Researcher: The target is a bacterial CENP-V/GFA domain-containing protein, with this sequence: MEFNIIPDEEALSKCAWCHNHISDHMEVFGAGAKLKPDIDLSEYESHCIQISLVSEEKPIYMMVTTQGSEAKKDDKDCMFLFCSEECGKKLKNVWKKKSL

The starting nanobody, numbered sequentially along its chain, is: QVQLVESGGGLVQVGGSLRLSCVVSGSVLSRFRVGWYRQAPGKRREMVADINSGGSTNYAGSVKGRFTISRDNAKKTSYLQMNNVKPEDTGVYYCRLSFFNDYWGQGTQVTVSS

Predicted complex (target, then binder):
Amino acid sequence: MEFNIIPDEEALSKCAWCHNHISDHMEVFGAGAKLKPDIDLSEYESHCIQISLVSEEKPIYMMVTTQGSEAKKDDKDCMFLFCSEECGKKLKNVWKKKSL
Amino acid sequence: QVQLVESGGGLVQVGGSLRLSCVVSGSVLSRFRVGWYRQAPGKRREMVADINSGGSTNYAGSVKGRFTISRDNAKKTSYLQMNNVKPEDTGVYYCRLSFFNDYWGQGTQVTVSS
Repeated sequence: MEFNIIPDEEALSKCAWCHNHISDHMEVFGAGAKLKPDIDLSEYESHCIQISLVSEEKPIYMMVTTQGSEAKKDDKDCMFLFCSEECGKKLKNVWKKKSL
Repeated sequence: QVQLVESGGGLVQVGGSLRLSCVVSGSVLSRFRVGWYRQAPGKRREMVADINSGGSTNYAGSVKGRFTISRDNAKKTSYLQMNNVKPEDTGVYYCRLSFFNDYWGQGTQVTVSS
């Protein structure tokens, strides 16, 4: 598993799973997650990152929440945007398998 | 790059009206809270109004009943309608996009003259 910083607009305008462009004309799906205590993404706080997995062709896009943000106040360590519920389910399945 | 650009500021007479716009590029708008803040010379930046992704609004007591915040997600734009303006409304107005992080515009000057 490898983490790399990406431009914010990649995570804020594209699906976290399939990378299709998301416009505000489309129904936009979102999810947040709390990381397991042993996962330390503190160096990526306030950044958008891609997560490269050996088992997956495409990286996953993720937004790492900042202290004081809306997402952090809602107890989320990271956020995702999706173009569909199906993409959200696919990411959730991989997320569980990788014990994130 | 995510950018927020405010416009519509300028000179307005006491009791007059002005409409500010904030256009967002490089992000969807629909899932995010939008806020309007202002800063007068020598003072801290203060919240004026905000609107969450579901359309619920909050206002500072000093502007409630005079200002109206709205959003148009398809145009990636938020509006602040300022009615019955007062001298104390003078300042630089900033929009804020809030989600996992905060994004700020550069601001637009509003000057209320008697």

Modeller: All structures and binding outcomes here are computed predictions, not measurements.

Researcher: Could L29K, in CDR1, give the binder a tighter predicted hold?

Modeller: No, a looser one. Leu29 has no steady target contact, yet the lysine mutant has no reliable modelled pose. Lost contacts cannot explain this; perhaps leucine supports the loop's shape.

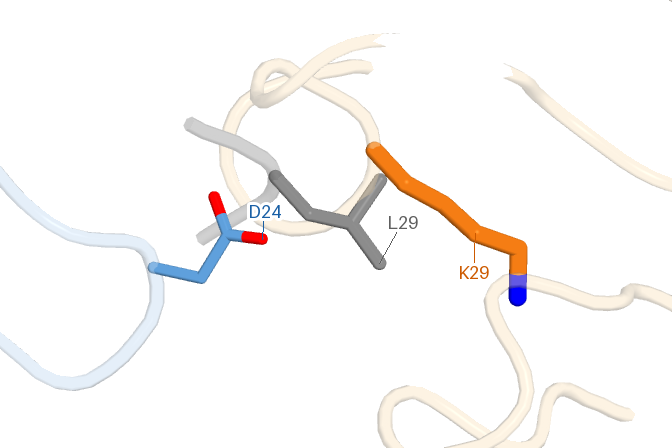
L29K near target Asp24, with the old side chain gray, the new one orange and target residues blue. Here and below, any dashes link polar atoms that lie close in one sampled model; only those that persist from model to model count as bonds in the text.

Researcher: Consider N101R in CDR3. Does it raise, lower or preserve predicted binding?

Modeller: It raises it. Asn101 touches target Ser46 and Thr66 and hydrogen-bonds to the Ser46 backbone. Arginine keeps only the Ser46 packing but forms a salt bridge with target Asp8, so its reach and positive charge plausibly help. This mutant becomes the working design.

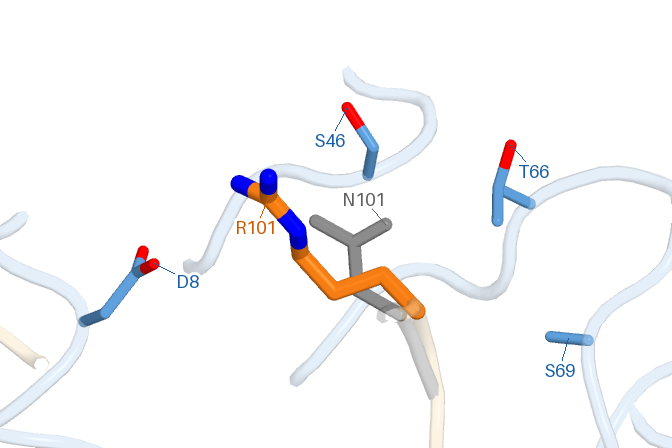
N101R with target Asp8, Ser46, Thr66 and Ser69.

Researcher: Is L29Y expected to enhance or reduce affinity?

Modeller: It is expected to reduce it. In the working design, the Leu29 backbone hydrogen-bonds to target Asp24, whereas tyrosine makes no lasting contact. The pose shifts, and binder Val28 loses its backbone pairing with target Leu12. The ring may fit the loop poorly, and leucine stays.

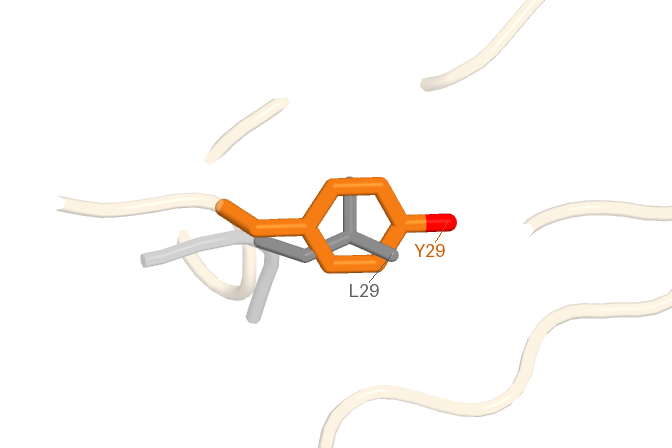
L29Y, with the old binder laid onto the new pose.

Researcher: Could S30G tighten the modelled hold?

Modeller: No, the predicted hold stays similar. Binder Ser30 hydrogen-bonds to target Asp24 through both backbone and side chain. Glycine loses these bonds, and its neighbours also let go of Asp24, which suggests those contacts are dispensable. The working design is unchanged.

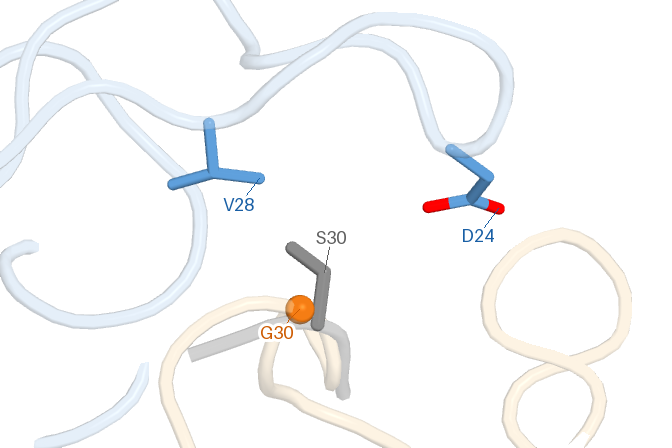
S30G with target Asp24 and Val28.

Researcher: What does F99H, in CDR3, do to predicted binding?

Modeller: It roughly preserves it. Phe99 rests against target Met63, Met79 and Leu81. Histidine loses Leu81 but keeps the methionines and the backbone bonds to target Glu70 and Ala71. A smaller, more polar ring seems tolerable, but the swap is not adopted.

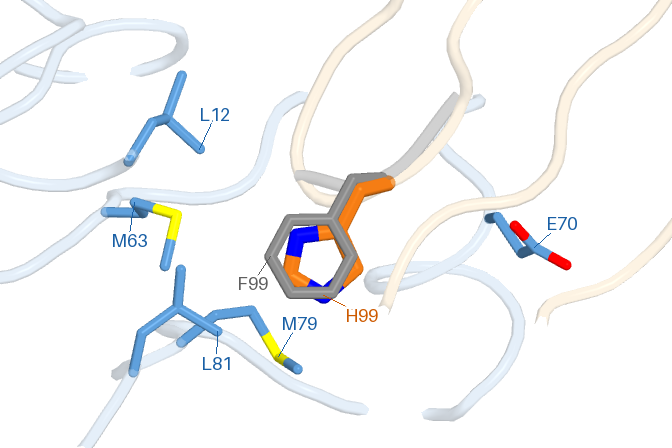
F99H with target Leu12, Met63, Glu70, Met79 and Leu81.

Researcher: Should we expect S98D to enhance affinity or reduce it?

Modeller: The prediction is an enhancement. Binder Ser98 only grazes target Glu70, while aspartate packs against Ser69 and Glu70 and hydrogen-bonds to the Glu70 backbone. That closer fit may outweigh placing two acids together. Arg101 loses its bridge to target Asp8, so that bridge appears inessential. Asp98 joins Arg101 in the working design.

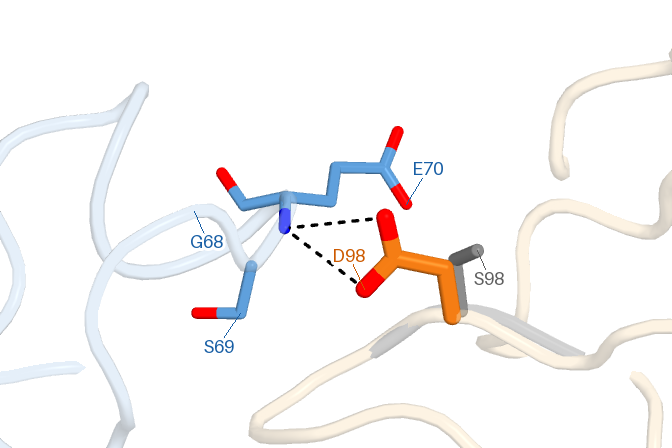
S98D with target Gly68, Ser69 and Glu70.

Researcher: Could G26A, in CDR1, give a firmer predicted grip?

Modeller: No, a weaker one in the model. The Gly26 backbone hydrogen-bonds to target Ser13. Alanine merely brushes target Leu12, and binder Ser27 and Val28 lose their links to that leucine. Glycine may allow a backbone shape that alanine resists, so it stays.

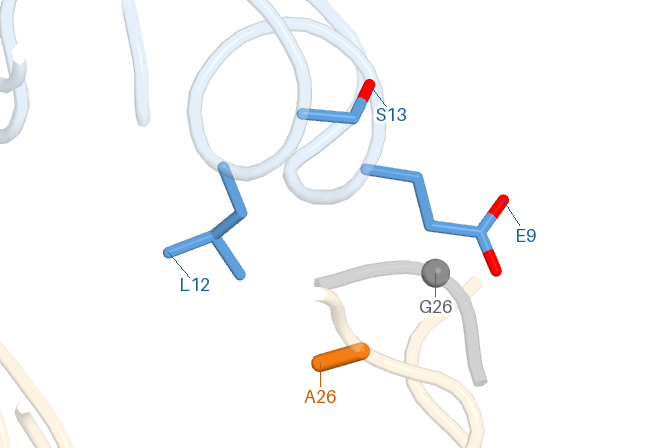
G26A with target Glu9, Leu12 and Ser13.

Researcher: Consider F100V. Does computed binding rise, fall or hold?

Modeller: It falls sharply. Binder Phe100 fills a largely hydrophobic site formed by target Leu12, Ser46, His47, Cys48, Met63, Thr65 and Met79. Valine keeps the backbone bonds to Thr66 and Ser69, but its packing shrinks to Met63, Thr65 and Met79. It is probably too small to fill the site, and the swap is dropped.

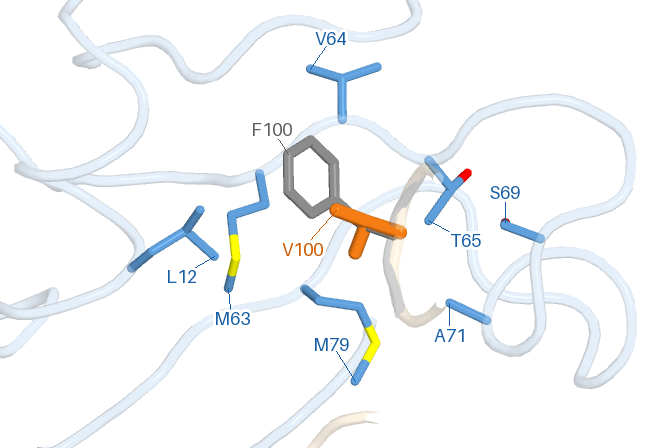
F100V with target Leu12, Met63, Thr65, Met79 and nearby residues.

Researcher: Are L29H and F32Q together expected to enhance or reduce affinity?

Modeller: They are expected to reduce it. His29 touches target Val28 instead of bonding to Asp24. Phe32 lies against target Leu12, while glutamine only skims Met79. Binder Val28 also loses its pairing with Leu12. Both swaps replace hydrophobic side chains with polar ones, and either could be responsible. Neither is kept.

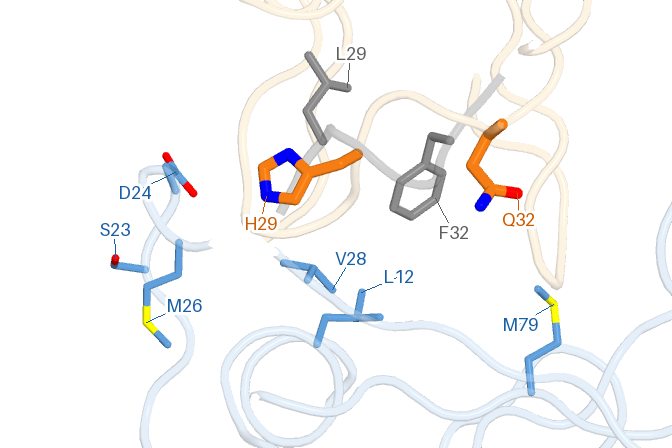
L29H and F32Q with target Leu12, Asp24, Val28, Met79 and nearby residues.

Researcher: Could D98N tighten the predicted hold?

Modeller: No, it is predicted to loosen it. Asparagine removes the negative charge beside target Glu70, keeps the bond to its backbone and adds one to the Gly68 backbone. It does lose packing against Glu70, and CDR1 loses backbone bonds to target Leu12 and Asp24. The local contacts do not clearly explain the preference, but aspartate stays.

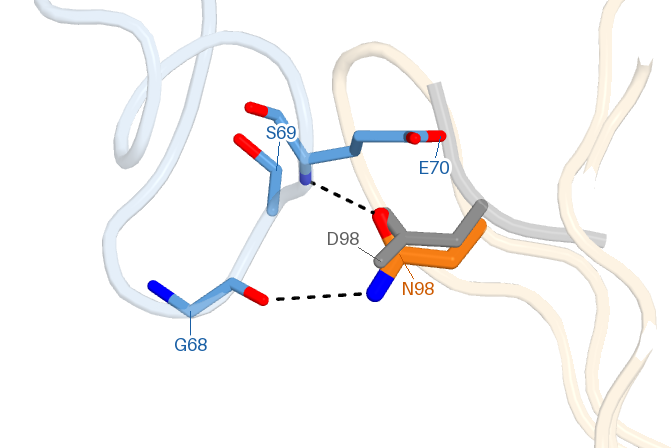
D98N with target Gly68, Ser69 and Glu70.

Researcher: Take S27L with V28S. Do they raise, lower or preserve modelled binding?

Modeller: They lower it. Leu27 touches target Leu12, as serine does. Binder Val28 pairs with the Leu12 backbone and nestles among target Ile22, Ser23, Asp24 and Val28, whereas Ser28 has only faint contact with Leu12 and Asp24. Lost packing is a plausible cause, though the swaps cannot be separated. Both are discarded.

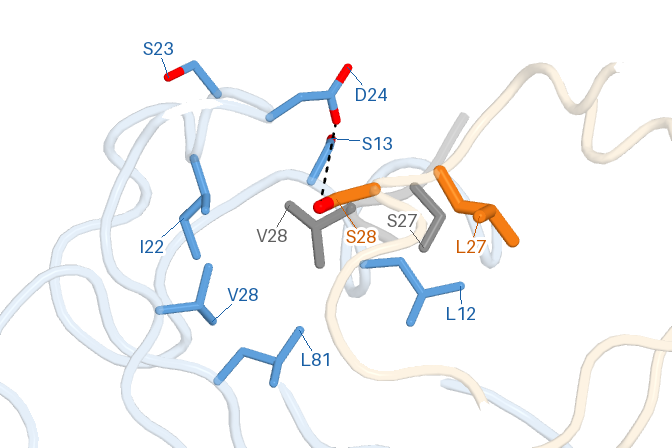
S27L and V28S with target Leu12, Ile22, Ser23, Asp24, Val28 and nearby residues.

Researcher: Is S30R expected to be affinity-enhancing or affinity-reducing?

Modeller: It is expected to be reducing. Arginine replaces serine's bonds to target Asp24 with bonds to the backbones of Asp24 and Met26, forming no salt bridge. Binder Val28 loses its hold on target Leu12 and Ile22. Since glycine is tolerated, the trouble may be that a long, charged side chain displaces the loop. Serine remains.

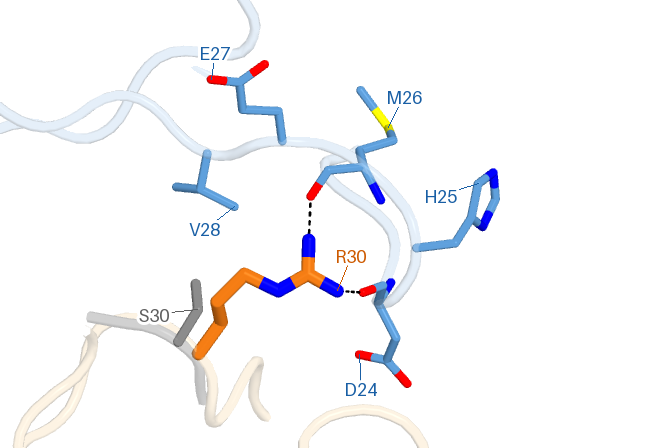
S30R with target Asp24, His25, Met26, Glu27 and Val28.

Researcher: Could R31F with F100L give a tighter hold in the model?

Modeller: No, a far looser one is predicted, with no dependable pose. Binder Arg31 normally bonds to the target Val28 backbone and lies against Val28 and Leu81. Phenylalanine's side chain cannot donate that bond, and leucine puts less bulk into the Phe100 site. Either change could matter, and neither is carried forward.

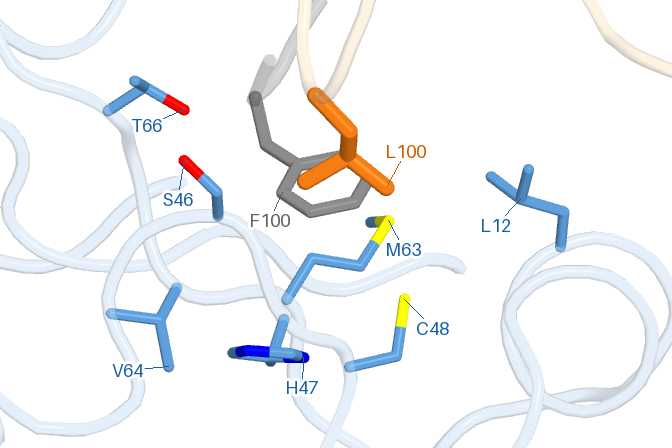
F100L with target Leu12, Ser46, His47, Cys48, Met63, Val64 and Thr66.

Researcher: Consider V28L alone. What happens to predicted binding?

Modeller: It drops. Of valine's contacts, leucine keeps only target Asp24, losing the Leu12 backbone pairing and the packing against Ile22, Ser23 and Val28. Leucine is also hydrophobic, so valine's compact, branched shape seems to matter. The working design keeps valine.

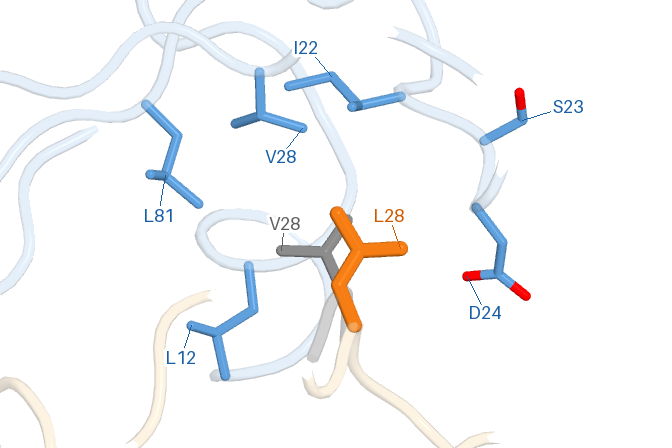
V28L with target Leu12, Ile22, Ser23, Asp24, Val28 and Leu81.

Researcher: Would F32V with R33V be expected to enhance or reduce affinity?

Modeller: A large reduction is expected. Val32 loses phenylalanine's contact with target Leu12. Val33 touches target Glu70 but cannot form arginine's salt bridge, and binder Ser27 and Val28 also come away from Leu12. The loss cannot be assigned to one swap, and both are dropped.

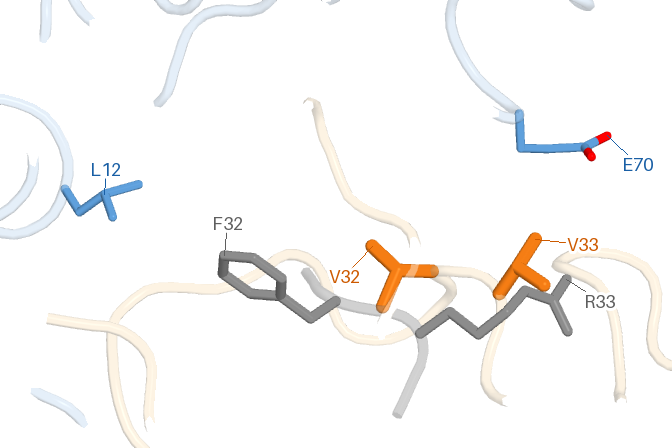
F32V and R33V with target Leu12 and Glu70.

Researcher: Could R33H with F99M tighten the predicted hold?

Modeller: Yes, the modelled hold is tighter. His33 packs against target Glu70 in place of the salt bridge. Met99 gives up target Leu81, keeps Met63 and Met79, and pairs with the Glu70 backbone as well as that of Ala71. Its flexibility may help the backbone settle, but neither swap is isolated, and binder Asp98 now sits close to Glu70's like charge. Both swaps are kept.

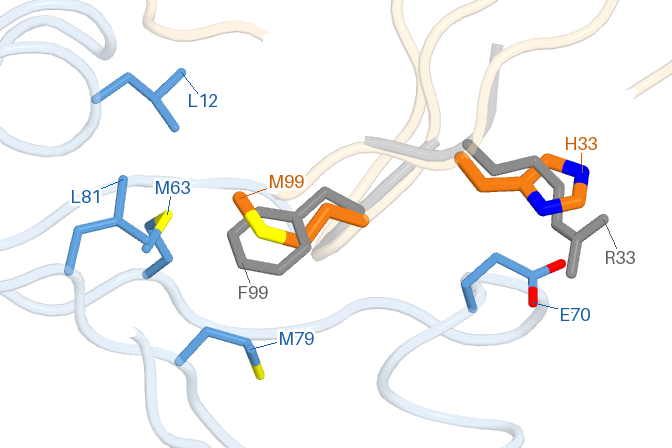
R33H and F99M with target Leu12, Met63, Glu70, Met79 and Leu81.

Researcher: Which design is best overall?

Modeller: This last mutant, carrying R33H, S98D, F99M and N101R. It is predicted to bind far better than the start, with a confidently modelled interface. Its sequence is: QVQLVESGGGLVQVGGSLRLSCVVSGSVLSRFHVGWYRQAPGKRREMVADINSGGSTNYAGSVKGRFTISRDNAKKTSYLQMNNVKPEDTGVYYCRLDMFRDYWGQGTQVTVSS

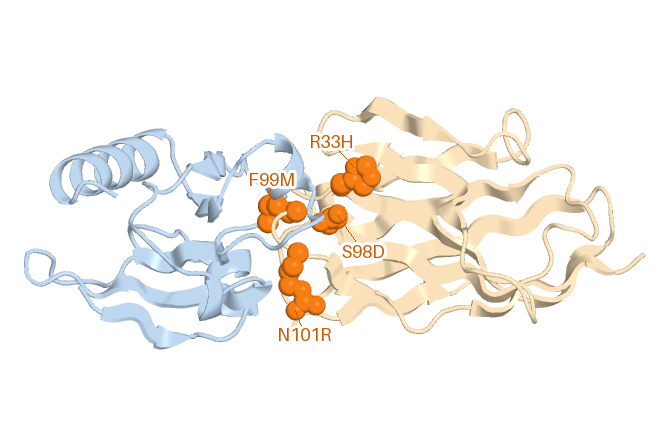
The final complex, with the target pale blue, the binder pale orange and side chains that differ from the start as orange spheres.

Researcher: What does this target want from a binder?

Modeller: In CDR3, the predictions favor a large aromatic side chain, Phe100, in the site around target Leu12, Cys48, Met63 and Met79, with backbone bonds securing the loop along Thr66 to Ala71. Binder position 99 is more permissive, covering the target methionines with phenylalanine, histidine or methionine. Aspartate is favored at 98, and arginine at 101, near target Ser46 and Asp8.

In CDR1, they favor keeping Gly26, compact Val28, Leu29 and a small residue at 30, which seem to position the loop against target Leu12 and Ile22 to Asp24. Arg31 and Phe32 are worth retaining, though each is changed only in paired swaps. His33 is favored alongside Met99, so its position need not form a salt bridge with target Glu70.

The predictions argue against shrinking Phe100, putting a long, charged side chain at 29 or 30, or disturbing the backbone pairing of binder Val28 with target Leu12, which many of the poorer mutants lose.